Scientist: The target is a bacterial DUF3850 domain-containing protein: MIHQLKVLPDYYQAVIDRRKTFEIRKNDRDFQVGDLVILKEFDGAEFTKRNAKAQITYICDYAQSEDYVVFSIKLIEIGSGRECQNVLT

The starting binder is an antibody Fv: VH: EVQLVESGGGLVQPGGSLRLSCAASEFTIDDYGMSWVRQAPGKGLEWVSVILEEGVTFYADSVKGRFTISRDSSKNTLYLQMNSLRAEDTAVYYCARGEGWTNFDYWGQGTLVTVSS VL: DIQMTQPPSPLFASVGDRVTITCRASQSIRNNLAWYQQKPGKAPKLLIYKASTLQSGVPSRFSGSGSETEFTLTISSLQPDDFATYYCQQTLLLPVTFGQGTKVEIK

Predicted structure:
Amino acid sequence: MIHQLKVLPDYYQAVIDRRKTFEIRKNDRDFQVGDLVILKEFDGAEFTKRNAKAQITYICDYAQSEDYVVFSIKLIEIGSGRECQNVLT
Amino acid sequence: EVQLVESGGGLVQPGGSLRLSCAASEFTIDDYGMSWVRQAPGKGLEWVSVILEEGVTFYADSVKGRFTISRDSSKNTLYLQMNSLRAEDTAVYYCARGEGWTNFDYWGQGTLVTVSS
Amino acid sequence: DIQMTQPPSPLFASVGDRVTITCRASQSIRNNLAWYQQKPGKAPKLLIYKASTLQSGVPSRFSGSGSETEFTLTISSLQPDDFATYYCQQTLLLPVTFGQGTKVEIK
């Protein structure tokens, strides 16, 4: 399964710096270990051209609000440019 | 029946380039994860790359930056562009159909790539 | 990366033997394991996925068991067609990784 997730610039930067190795999200997408996540940098109004590919390696819901999970990510690839654009053809 | 047929292998010098093709029949390649898996002579299996149903690609570290996986939906064909070839890239290259990057249920016959001076 | 370890090759056996091939993962992969059979000059053939689910068209003498880090492929009564190399593959995380293979040879 591949999930596309919006990430604010400060959090995105922390992820690609490998300082932030987790996400806290409402589990409305049934996140599973092994799923891929595409972290798309979103400045609040528009997607930037930065994105990153990561994989979920661990999930728990301990001490979380109802329907929320914390999952660990392993950063696979840092991308830019065309990864954020759809080519209409 | 489902078939995968690789072509484009051959002898190439180090530093050279080669493009492999994998023609698929009896299924649509866009509906599956399509992988390249290689096997050096007398050695085990090594996964090379995958293109997922959504078009997202992943590569083994040993080929990242040198190889590019792609597909042409109109020809129902998977490709592997191999640049900056090295002697250690010598192998039989298989294309394989999977559920994403897993459970390769159909394989082609393989095509031999030899990288030698 | 998840490393997959299989016992040293070859494994010698006779027709009719019960053959057991093991595979160990360097970390838990739950049931995310596949087994492949490969004969010389041929492509691999999927035998088992999700550790224990038999692929369609595979003879029932093949079975898989195990979970987490320890897995077993069993051939209940070896047939002449079963002399081959067997690979395990973890299917949980990228990069995709295989065991080194276990060759089953005639005794």
């Amino acid at each position: 399964m591949i999930h596309q997730l919006k990430v604010l610039p400060d959090y995105y930067q922390a992820v690609i710096d490998r300082r932030k190795t987790f996400e806290i999200r409402k589990n409305d997408r049934d996140f599973q270990v092994g799923d891929l996540v595409i972290l798309k940098e979103f400045d609040g109004a528009e997607f930037t051209k930065r994105n990153a590919k990561a994989q979920i390696t661990y999930i728990c819901d301990y001490a979380q609000s109802e329907d929320y999970v914390v999952f660990s990510i392993k950063l696979i690839e840092i991308g830019s440019g065309r990864e954020c654009q759809n080519v209409l053809t | 029946e489902v078939q995968l047929v690789e072509s484009g292998g051959g002898l190439v010098q180090p530093g050279g380039s080669l493009r492999l093709s994998c023609a698929a029949s009896e299924f649509t390649i866009d509906d599956y994860g399509m992988s390249w898996v290689r096997q050096a002579p007398g050695k085990g299996l090594e996964w090379v790359s995958v293109i997922l149903e959504e078009g997202v690609t992943f590569y083994a570290d040993s080929v990242k930056g040198r190889f590019t996986i792609s597909r042409d939906s109109s020809k129902n064909t998977l490709y592997l562009q191999m640049n900056s070839l090295r002697a250690e890239d010598t192998a039989v290259y298989y294309c394989a159909r999977g559920e994403g990057w897993t459970n390769f249920d159909y394989w082609g016959q393989g095509t031999l790539v030899t990288v030698s001076s | 990366d998840i490393q997959m370890t299989q016992p040293p090759s070859p494994l010698f056996a006779s027709v009719g033997d019960r053959v057991t091939i093991t595979c160990r993962a360097s970390q838990s992969i739950r049931n995310n394991l596949a087994w492949y059979q490969q004969k010389p000059g041929k492509a691999p053939k999927l035998l088992i996925y999700k550790a224990s689910t038999l692929q369609s068209g595979v003879p029932s003498r093949f079975s898989g068991s195990g979970s987490e880090t320890e897995f077993t492929l069993t051939i209940s009564s070896l047939q002449p067609d079963d002399f081959a190399t067997y690979y395990c593959q973890q299917t949980l995380l990228l990069p995709v990784t295989f065991g080194q293979g276990t060759k089953v040879e005639i005794k």

Where do they meet?

Colleague: Mostly on the target's strands. Every structure and binding outcome here is a prediction from modeled complexes, not a measurement. Numbering is sequential along each chain, and binder residues are marked VH or VL.

In CDR-H2, VH Leu52, Glu54 and Val56 gather around target Ile2, while VH Phe58 rests against target Leu36, Lys53 and Ile76. VH Trp101 in CDR-H3 also meets target Leu36. In CDR-L3, VL Leu92, Leu93 and Leu94 run along target Gln55. Each step is compared with the reference, the best design so far.

Scientist: What's the binding verdict on VH F58W with VL R30Y, L92N and L93A?

Colleague: Unfavorable: much weaker predicted binding, with no reliable pose. Tryptophan may crowd the space VH Phe58 fills, while the CDR-L3 mutations remove leucines lying against target Val33 and Gln55. The effects can't be separated.

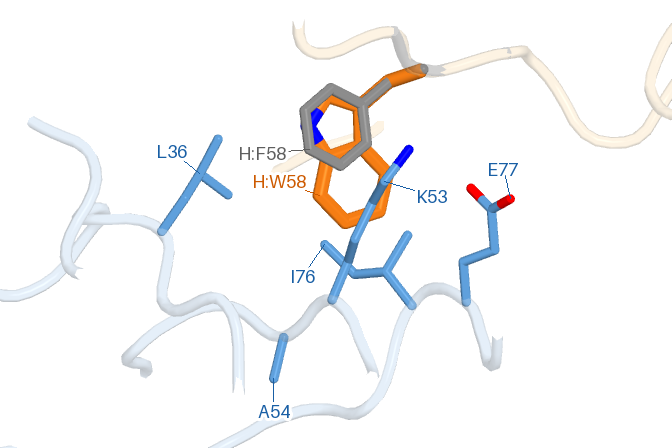
VH F58W overlaid on the reference pose near target Leu36, Lys53 and Ile76, with the old side chain gray, the new one orange and target residues blue. Each close-up shows one of several predicted models, with close polar atoms joined by dashes; only those that persist from model to model count as bonds in the text.

Scientist: Does VH T57I with VL R30L, L92I and L94Y improve binding?

Colleague: No, it is predicted to bind far worse and finds no convincing placement. In the reference, the backbones of VH Thr57 and the two VL leucines hydrogen-bond to target Lys53 and Gln55, respectively. Reshaped side chains might push those backbones out of alignment.

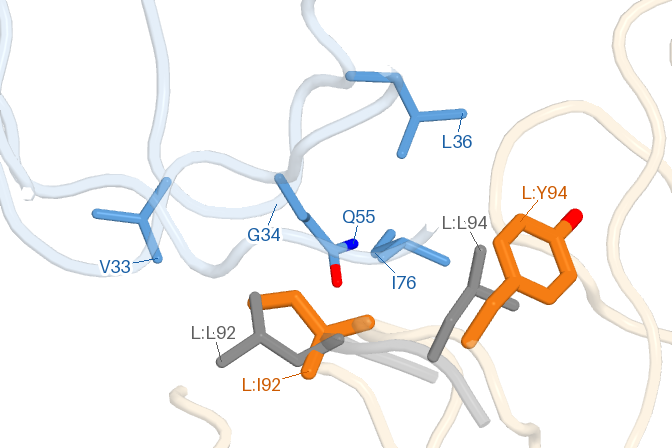
VL L92I and L94Y overlaid on the reference pose near target Val33, Leu36 and Gln55.

Scientist: Rank VH G55D with VL R30Q against the reference.

Colleague: They look equivalent in the predictions, so the reference stays. VH position 55 in CDR-H2 has no lasting target contact either way. In CDR-L1, VL Gln30 loses the arginine's faint touch on target Val33, apparently at little cost.

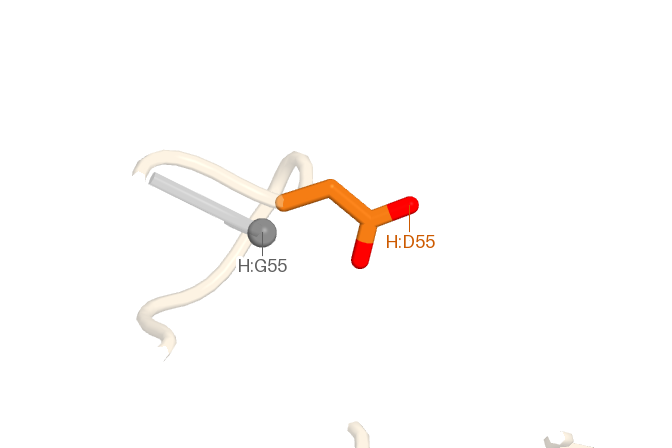
VH G55D, with no target residue close enough to draw.

Scientist: Are VH V56Y, G98V and W101K with VL L93F likely to harm binding?

Colleague: No, they are predicted to help, and this becomes the reference. VH Tyr56 keeps target Ile2, trades target Lys53 for Ile38, and hydrogen-bonds to target Gln4. VL Phe93 covers target Val33, Gly34 and Thr57, whereas leucine met Gln55. Both rings plausibly reach surface the smaller side chains miss, though neither is tested alone. In CDR-H3, VH Lys101 gives up tryptophan's contact with target Leu36, and VH position 98 stays off the target.

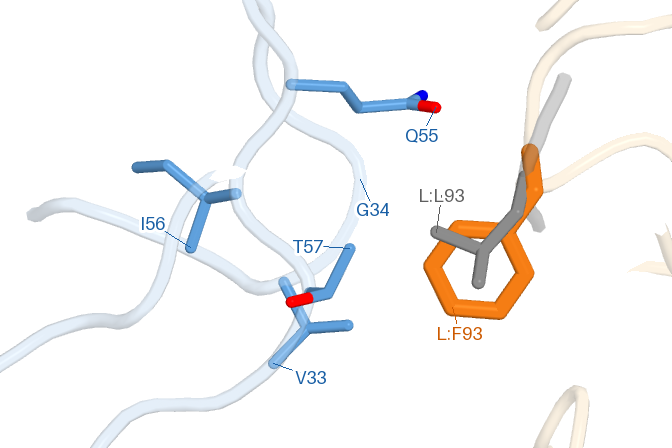
VL L93F beside target Val33, Gly34, Gln55 and Thr57.

Scientist: With VH L52W and VL L94W, does the binder become less sticky?

Colleague: Yes, far less sticky in the model, with no dependable pose. VH Leu52 only grazes target Ile2 and Leu36, while VL Leu94 sits against that same Leu36. Two tryptophans may be more than this space accepts.

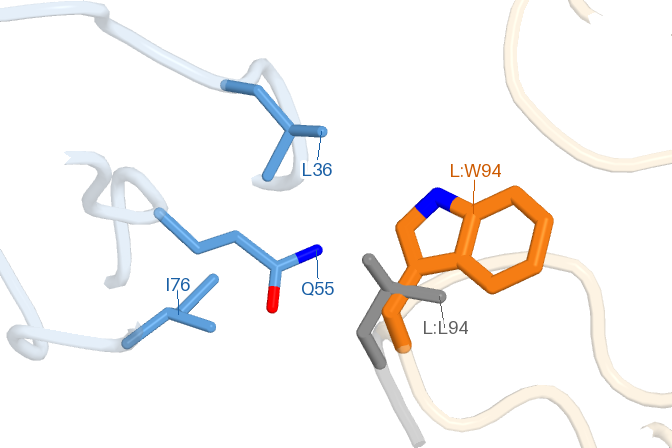
VL L94W beside target Leu36, Gln55 and Ile76.

Scientist: Is it true that the variant with VH E54G, G55D, V98I and N103T binds more poorly?

Colleague: No, predicted binding is comparable, and the reference stands. VH Gly54 loses glutamate's packing against target Ile2, suggesting that this contact is dispensable here. The other positions make no persistent contact before or after.

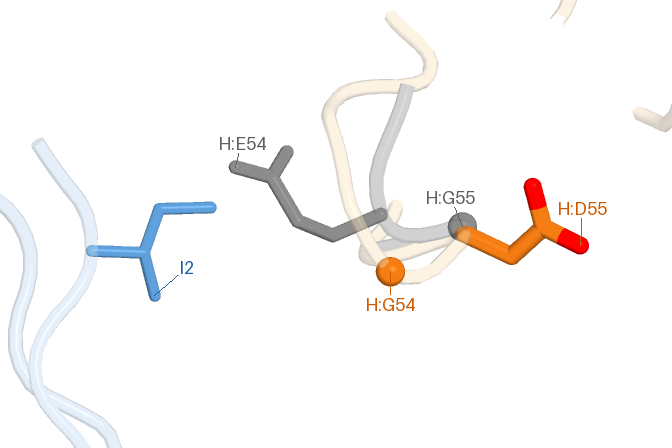
VH E54G and G55D near target Ile2.

Scientist: What's the verdict on VH E54F with VL A51S, F93L and V96I?

Colleague: Unfavorable: computed binding is much weaker, and the pose is uncertain. Losing the VL Phe93 ring over target Val33, Gly34 and Thr57 is one plausible cause, and new bulk beside target Ile2 is another. VL Ala51 and Val96 have no steady target contacts to lose.

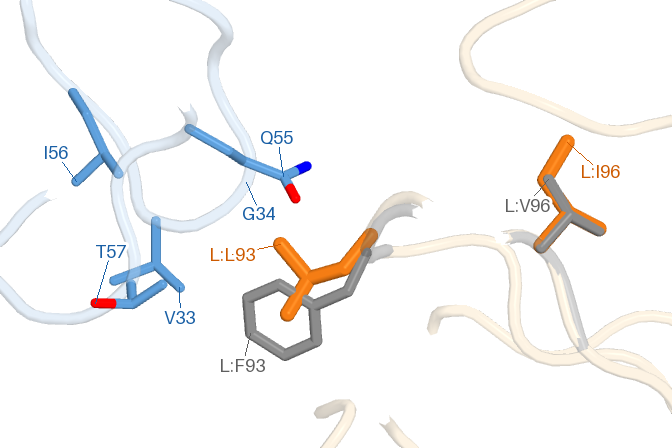
VL F93L and V96I overlaid on the reference pose near target Val33, Gly34 and Thr57.

Scientist: Do VH E54F, V98G and K101I with VL R30N make it bind better?

Colleague: No, it is expected to bind far worse, without a settled pose. Of the replaced residues, only VH Glu54 contacts the target, at Ile2. Both steps containing VH E54F fare badly, which casts suspicion on that ring without isolating it.

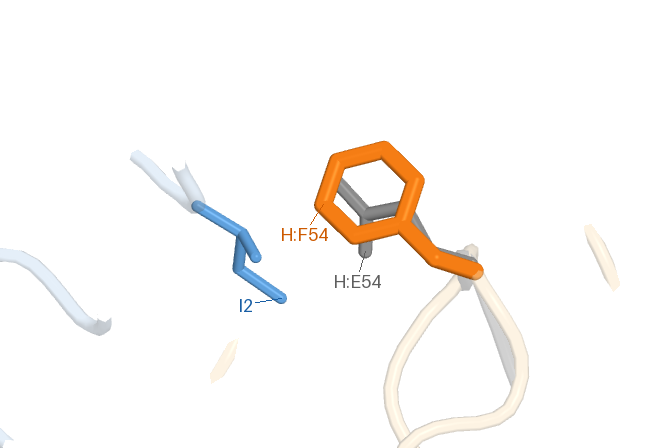
VH E54F overlaid on the reference pose beside target Ile2.

Scientist: Which binds more strongly, the reference or the variant with VH D30E and G55D?

Colleague: The variant appears stronger in the predictions and becomes the reference. Neither VH Glu30 in CDR-H1 nor VH Asp55 holds the target, so their own contacts don't explain it. Nearby, VH Glu53 now lies against target Ile2 and VH Glu54 hydrogen-bonds to target Gln4. CDR-H2 may settle differently, although earlier combinations containing VH G55D are neutral.

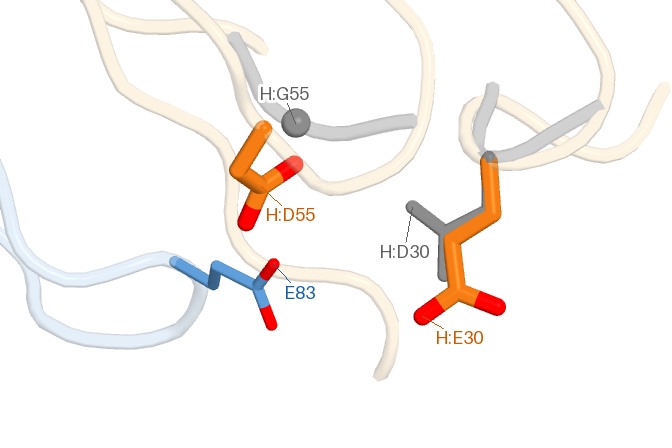
VH G55D and D30E with target Glu83, the old binder overlaid on the new pose.

Scientist: Are VH E54D, Y56D and F58I with VL L92N likely to be harmful?

Colleague: Yes, very harmful by prediction, leaving no trustworthy pose. VH Glu54 and Tyr56 both hydrogen-bond to target Gln4, and shorter aspartates may not reach it. The step also removes the rings covering target Ile2, Ile38, Leu36 and Ile76, and makes target Val33's leucine partner polar.

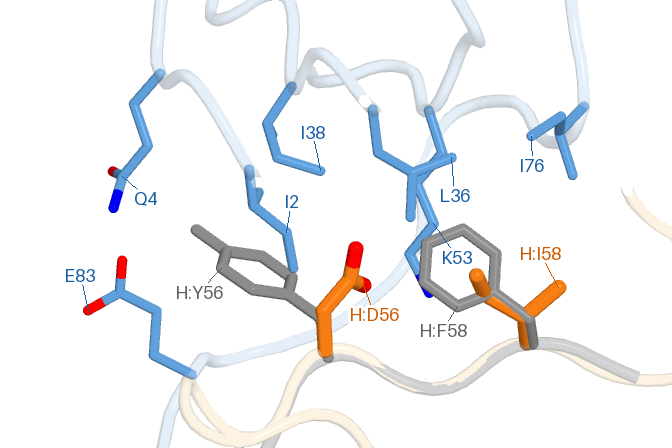
VH Y56D and F58I overlaid on the reference pose near target Ile2, Gln4, Leu36 and Ile76.

Scientist: With VL F93Y and L94T, does it become less sticky?

Colleague: Yes, modeled stickiness drops sharply, and no clear pose emerges. The added hydroxyl may fit poorly where VL Phe93 meets target Val33, Gln55 and Thr57. Alternatively, small, polar threonine may cover target Leu36 less well than leucine.

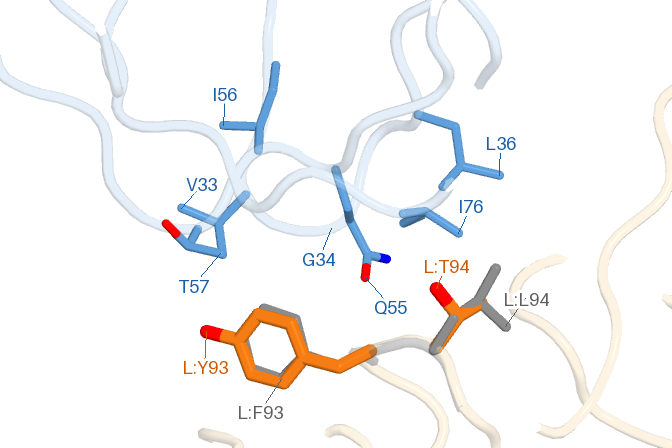
VL F93Y and L94T overlaid on the reference pose near target Val33, Leu36, Gln55 and Thr57.

Scientist: Is it true that VH E53Y and D55Y with VL R30I and F93L weaken binding?

Colleague: Yes, predicted binding is far poorer, with the placement unresolved. CDR-H2 swaps two acids for bulky rings, including at VH Glu53 beside target Ile2. VL position 93 again loses its ring, which may leave target Val33 and Thr57 less covered.

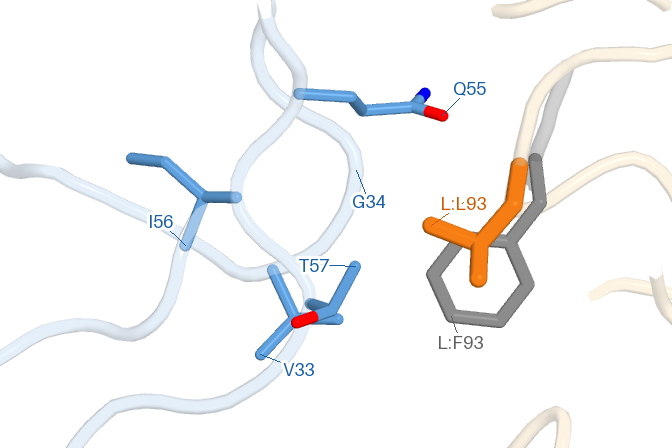
VL F93L beside target Val33, Gln55 and Thr57.

Scientist: What's the verdict on VH T102F with VL R30Q?

Colleague: Favorable: stronger predicted binding, so both carry forward. VH Phe102 brushes target Leu36 and Gln55, where threonine had no stable contact, and VH Lys101 gains a hydrogen bond to the backbone of target Val33. VL position 30 skims that valine either way. The ring may help position CDR-H3, but it isn't tested alone.

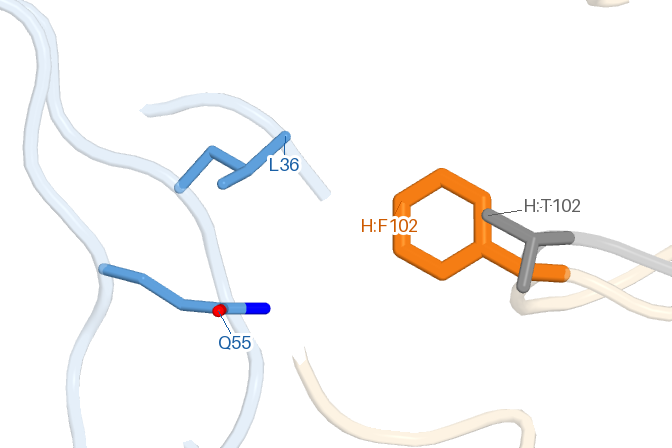
VH T102F beside target Leu36 and Gln55.

Scientist: Do VH Y56F and T57D with VL L92F and F93D improve binding?

Colleague: No, computed binding is far worse, with no credible pose. VH Phe56 lacks the hydroxyl that presumably bonds to target Gln4. VL Asp93 puts a charge where a ring covered target Val33, Gly34, Gln55 and Thr57, and burying charge is usually costly.

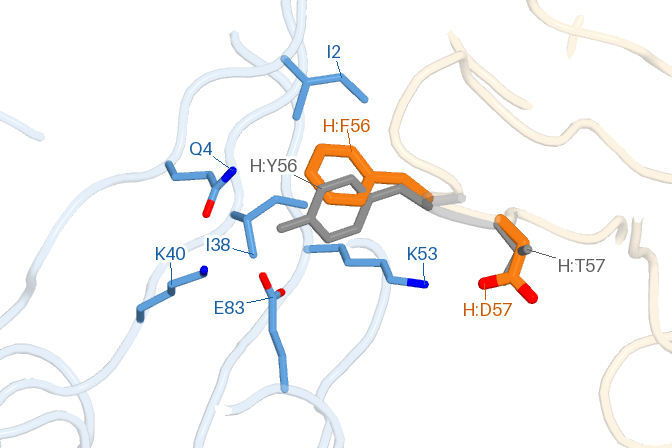
VH Y56F and T57D overlaid on the reference pose near target Ile2, Gln4, Ile38 and Lys53.

Scientist: Rank VH L52V and Y56K against the reference.

Colleague: The reference is predicted to bind much more strongly. VH Lys56 still lies along target Ile2 and Ile38 but loses tyrosine's packing and hydrogen bond at Gln4. The shorter VH Val52 hardly reaches target Ile2, although VH Phe58 now meets it. Simply touching the isoleucines seems insufficient.

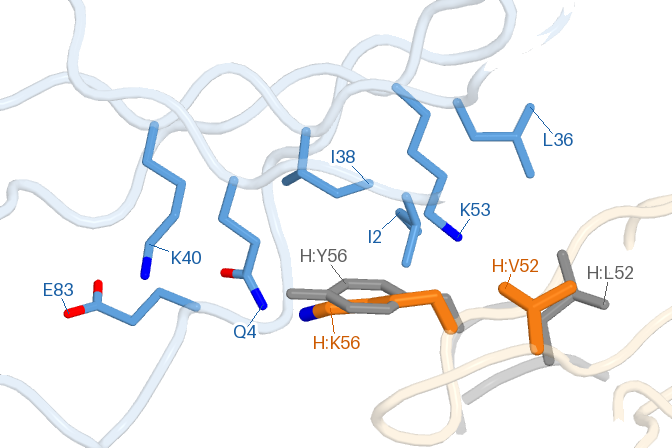
VH Y56K and L52V near target Ile2, Gln4, Leu36 and Ile38.

Scientist: Are VH Y56A, T57L and F102Y with VL F93Y likely to do harm?

Colleague: Yes, the predicted harm is large, and the pose is unreliable. Alanine probably cannot span target Ile2, Gln4 and Ile38 as VH Tyr56 does. The new tyrosines also add hydroxyls that may lack partners near target Leu36 and Val33.

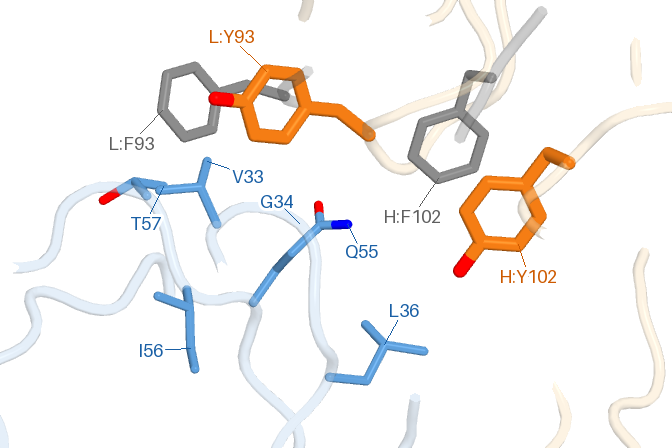
VL F93Y and VH F102Y near target Val33, Leu36, Gln55 and Thr57.

Scientist: With VH T57Y and VL F93M, is the binder less sticky?

Colleague: Yes, much less sticky in the model. VH Tyr57 keeps the backbone bond to target Lys53 and reaches target Gln85, and VL Leu94 gains a backbone bond to target Lys74. But VL Met93 retains only target Gln55, losing Val33, Gly34 and Thr57. A flexible chain seems a poor substitute for a flat ring, despite the gains elsewhere.

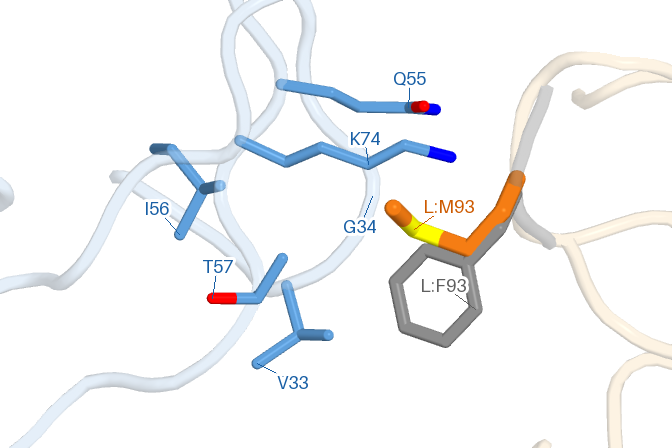
VL F93M near target Val33, Gly34, Gln55, Thr57 and Lys74.

Scientist: Is it true that the variant with VH F58S and F102L binds more poorly?

Colleague: Yes, far more poorly by prediction. VH Ser58 loses target Leu36 and Lys53 and only grazes Ile76, while VH Leu102 makes no lasting contact. The binder shifts: VH Leu52 leaves target Ile2, and VH Tyr56 picks up target Leu36 and Lys53 but loses its bond to Gln4. The phenylalanines may therefore help keep other contacts aligned.

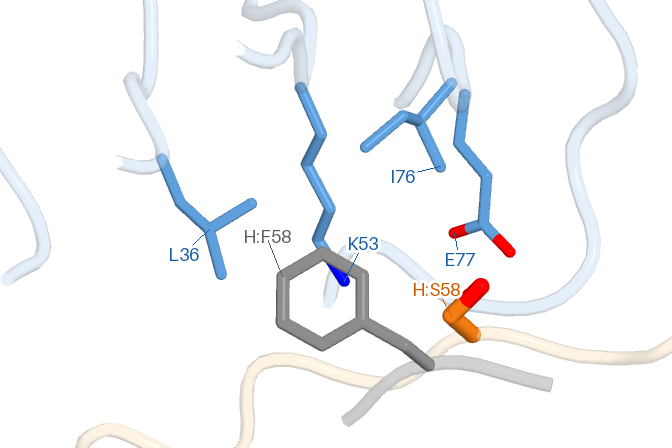
VH F58S beside target Leu36, Lys53 and Ile76.

Scientist: Which design comes out best overall?

Colleague: The one carrying VH D30E, G55D, V56Y, G98V, W101K and T102F with VL R30Q and L93F: VH: EVQLVESGGGLVQPGGSLRLSCAASEFTIEDYGMSWVRQAPGKGLEWVSVILEEDYTFYADSVKGRFTISRDSSKNTLYLQMNSLRAEDTAVYYCARVEGKFNFDYWGQGTLVTVSS VL: DIQMTQPPSPLFASVGDRVTITCRASQSIQNNLAWYQQKPGKAPKLLIYKASTLQSGVPSRFSGSGSETEFTLTISSLQPDDFATYYCQQTLFLPVTFGQGTKVEIK

It is predicted to bind far better than the start, with moderate confidence in the modeled interface.

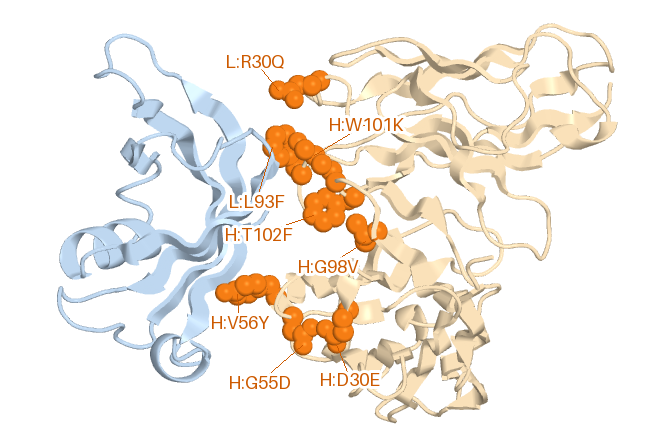
The final complex, with the target pale blue, the binder pale orange and side chains that differ from the start as orange spheres.

Scientist: So what does this target want from a binder?

Colleague: The predictions favor aromatic rings across its strands: VH Tyr56 over target Ile2 and Ile38 with a hydrogen bond to Gln4, VH Phe58 against target Leu36, Lys53 and Ile76, and VL Phe93 over target Val33, Gly34, Gln55 and Thr57.

Around these, they favor VH Leu52 and Glu53 against target Ile2, VH Glu54 bonding to target Gln4, and VH Lys101, beside VH Phe102, bonding to target Val33's backbone. VL Leu92 and Leu94 supply nonpolar packing and backbone bonds to target Gln55, while VH Thr57's backbone holds target Lys53.

Because the mutations come in groups, individual preferences remain inferences. Still, the predictions argue against combinations that shrink or charge the three central rings, swap them even for other aromatics, or add bulk at VH positions 52 to 54 or VL positions 92 and 94.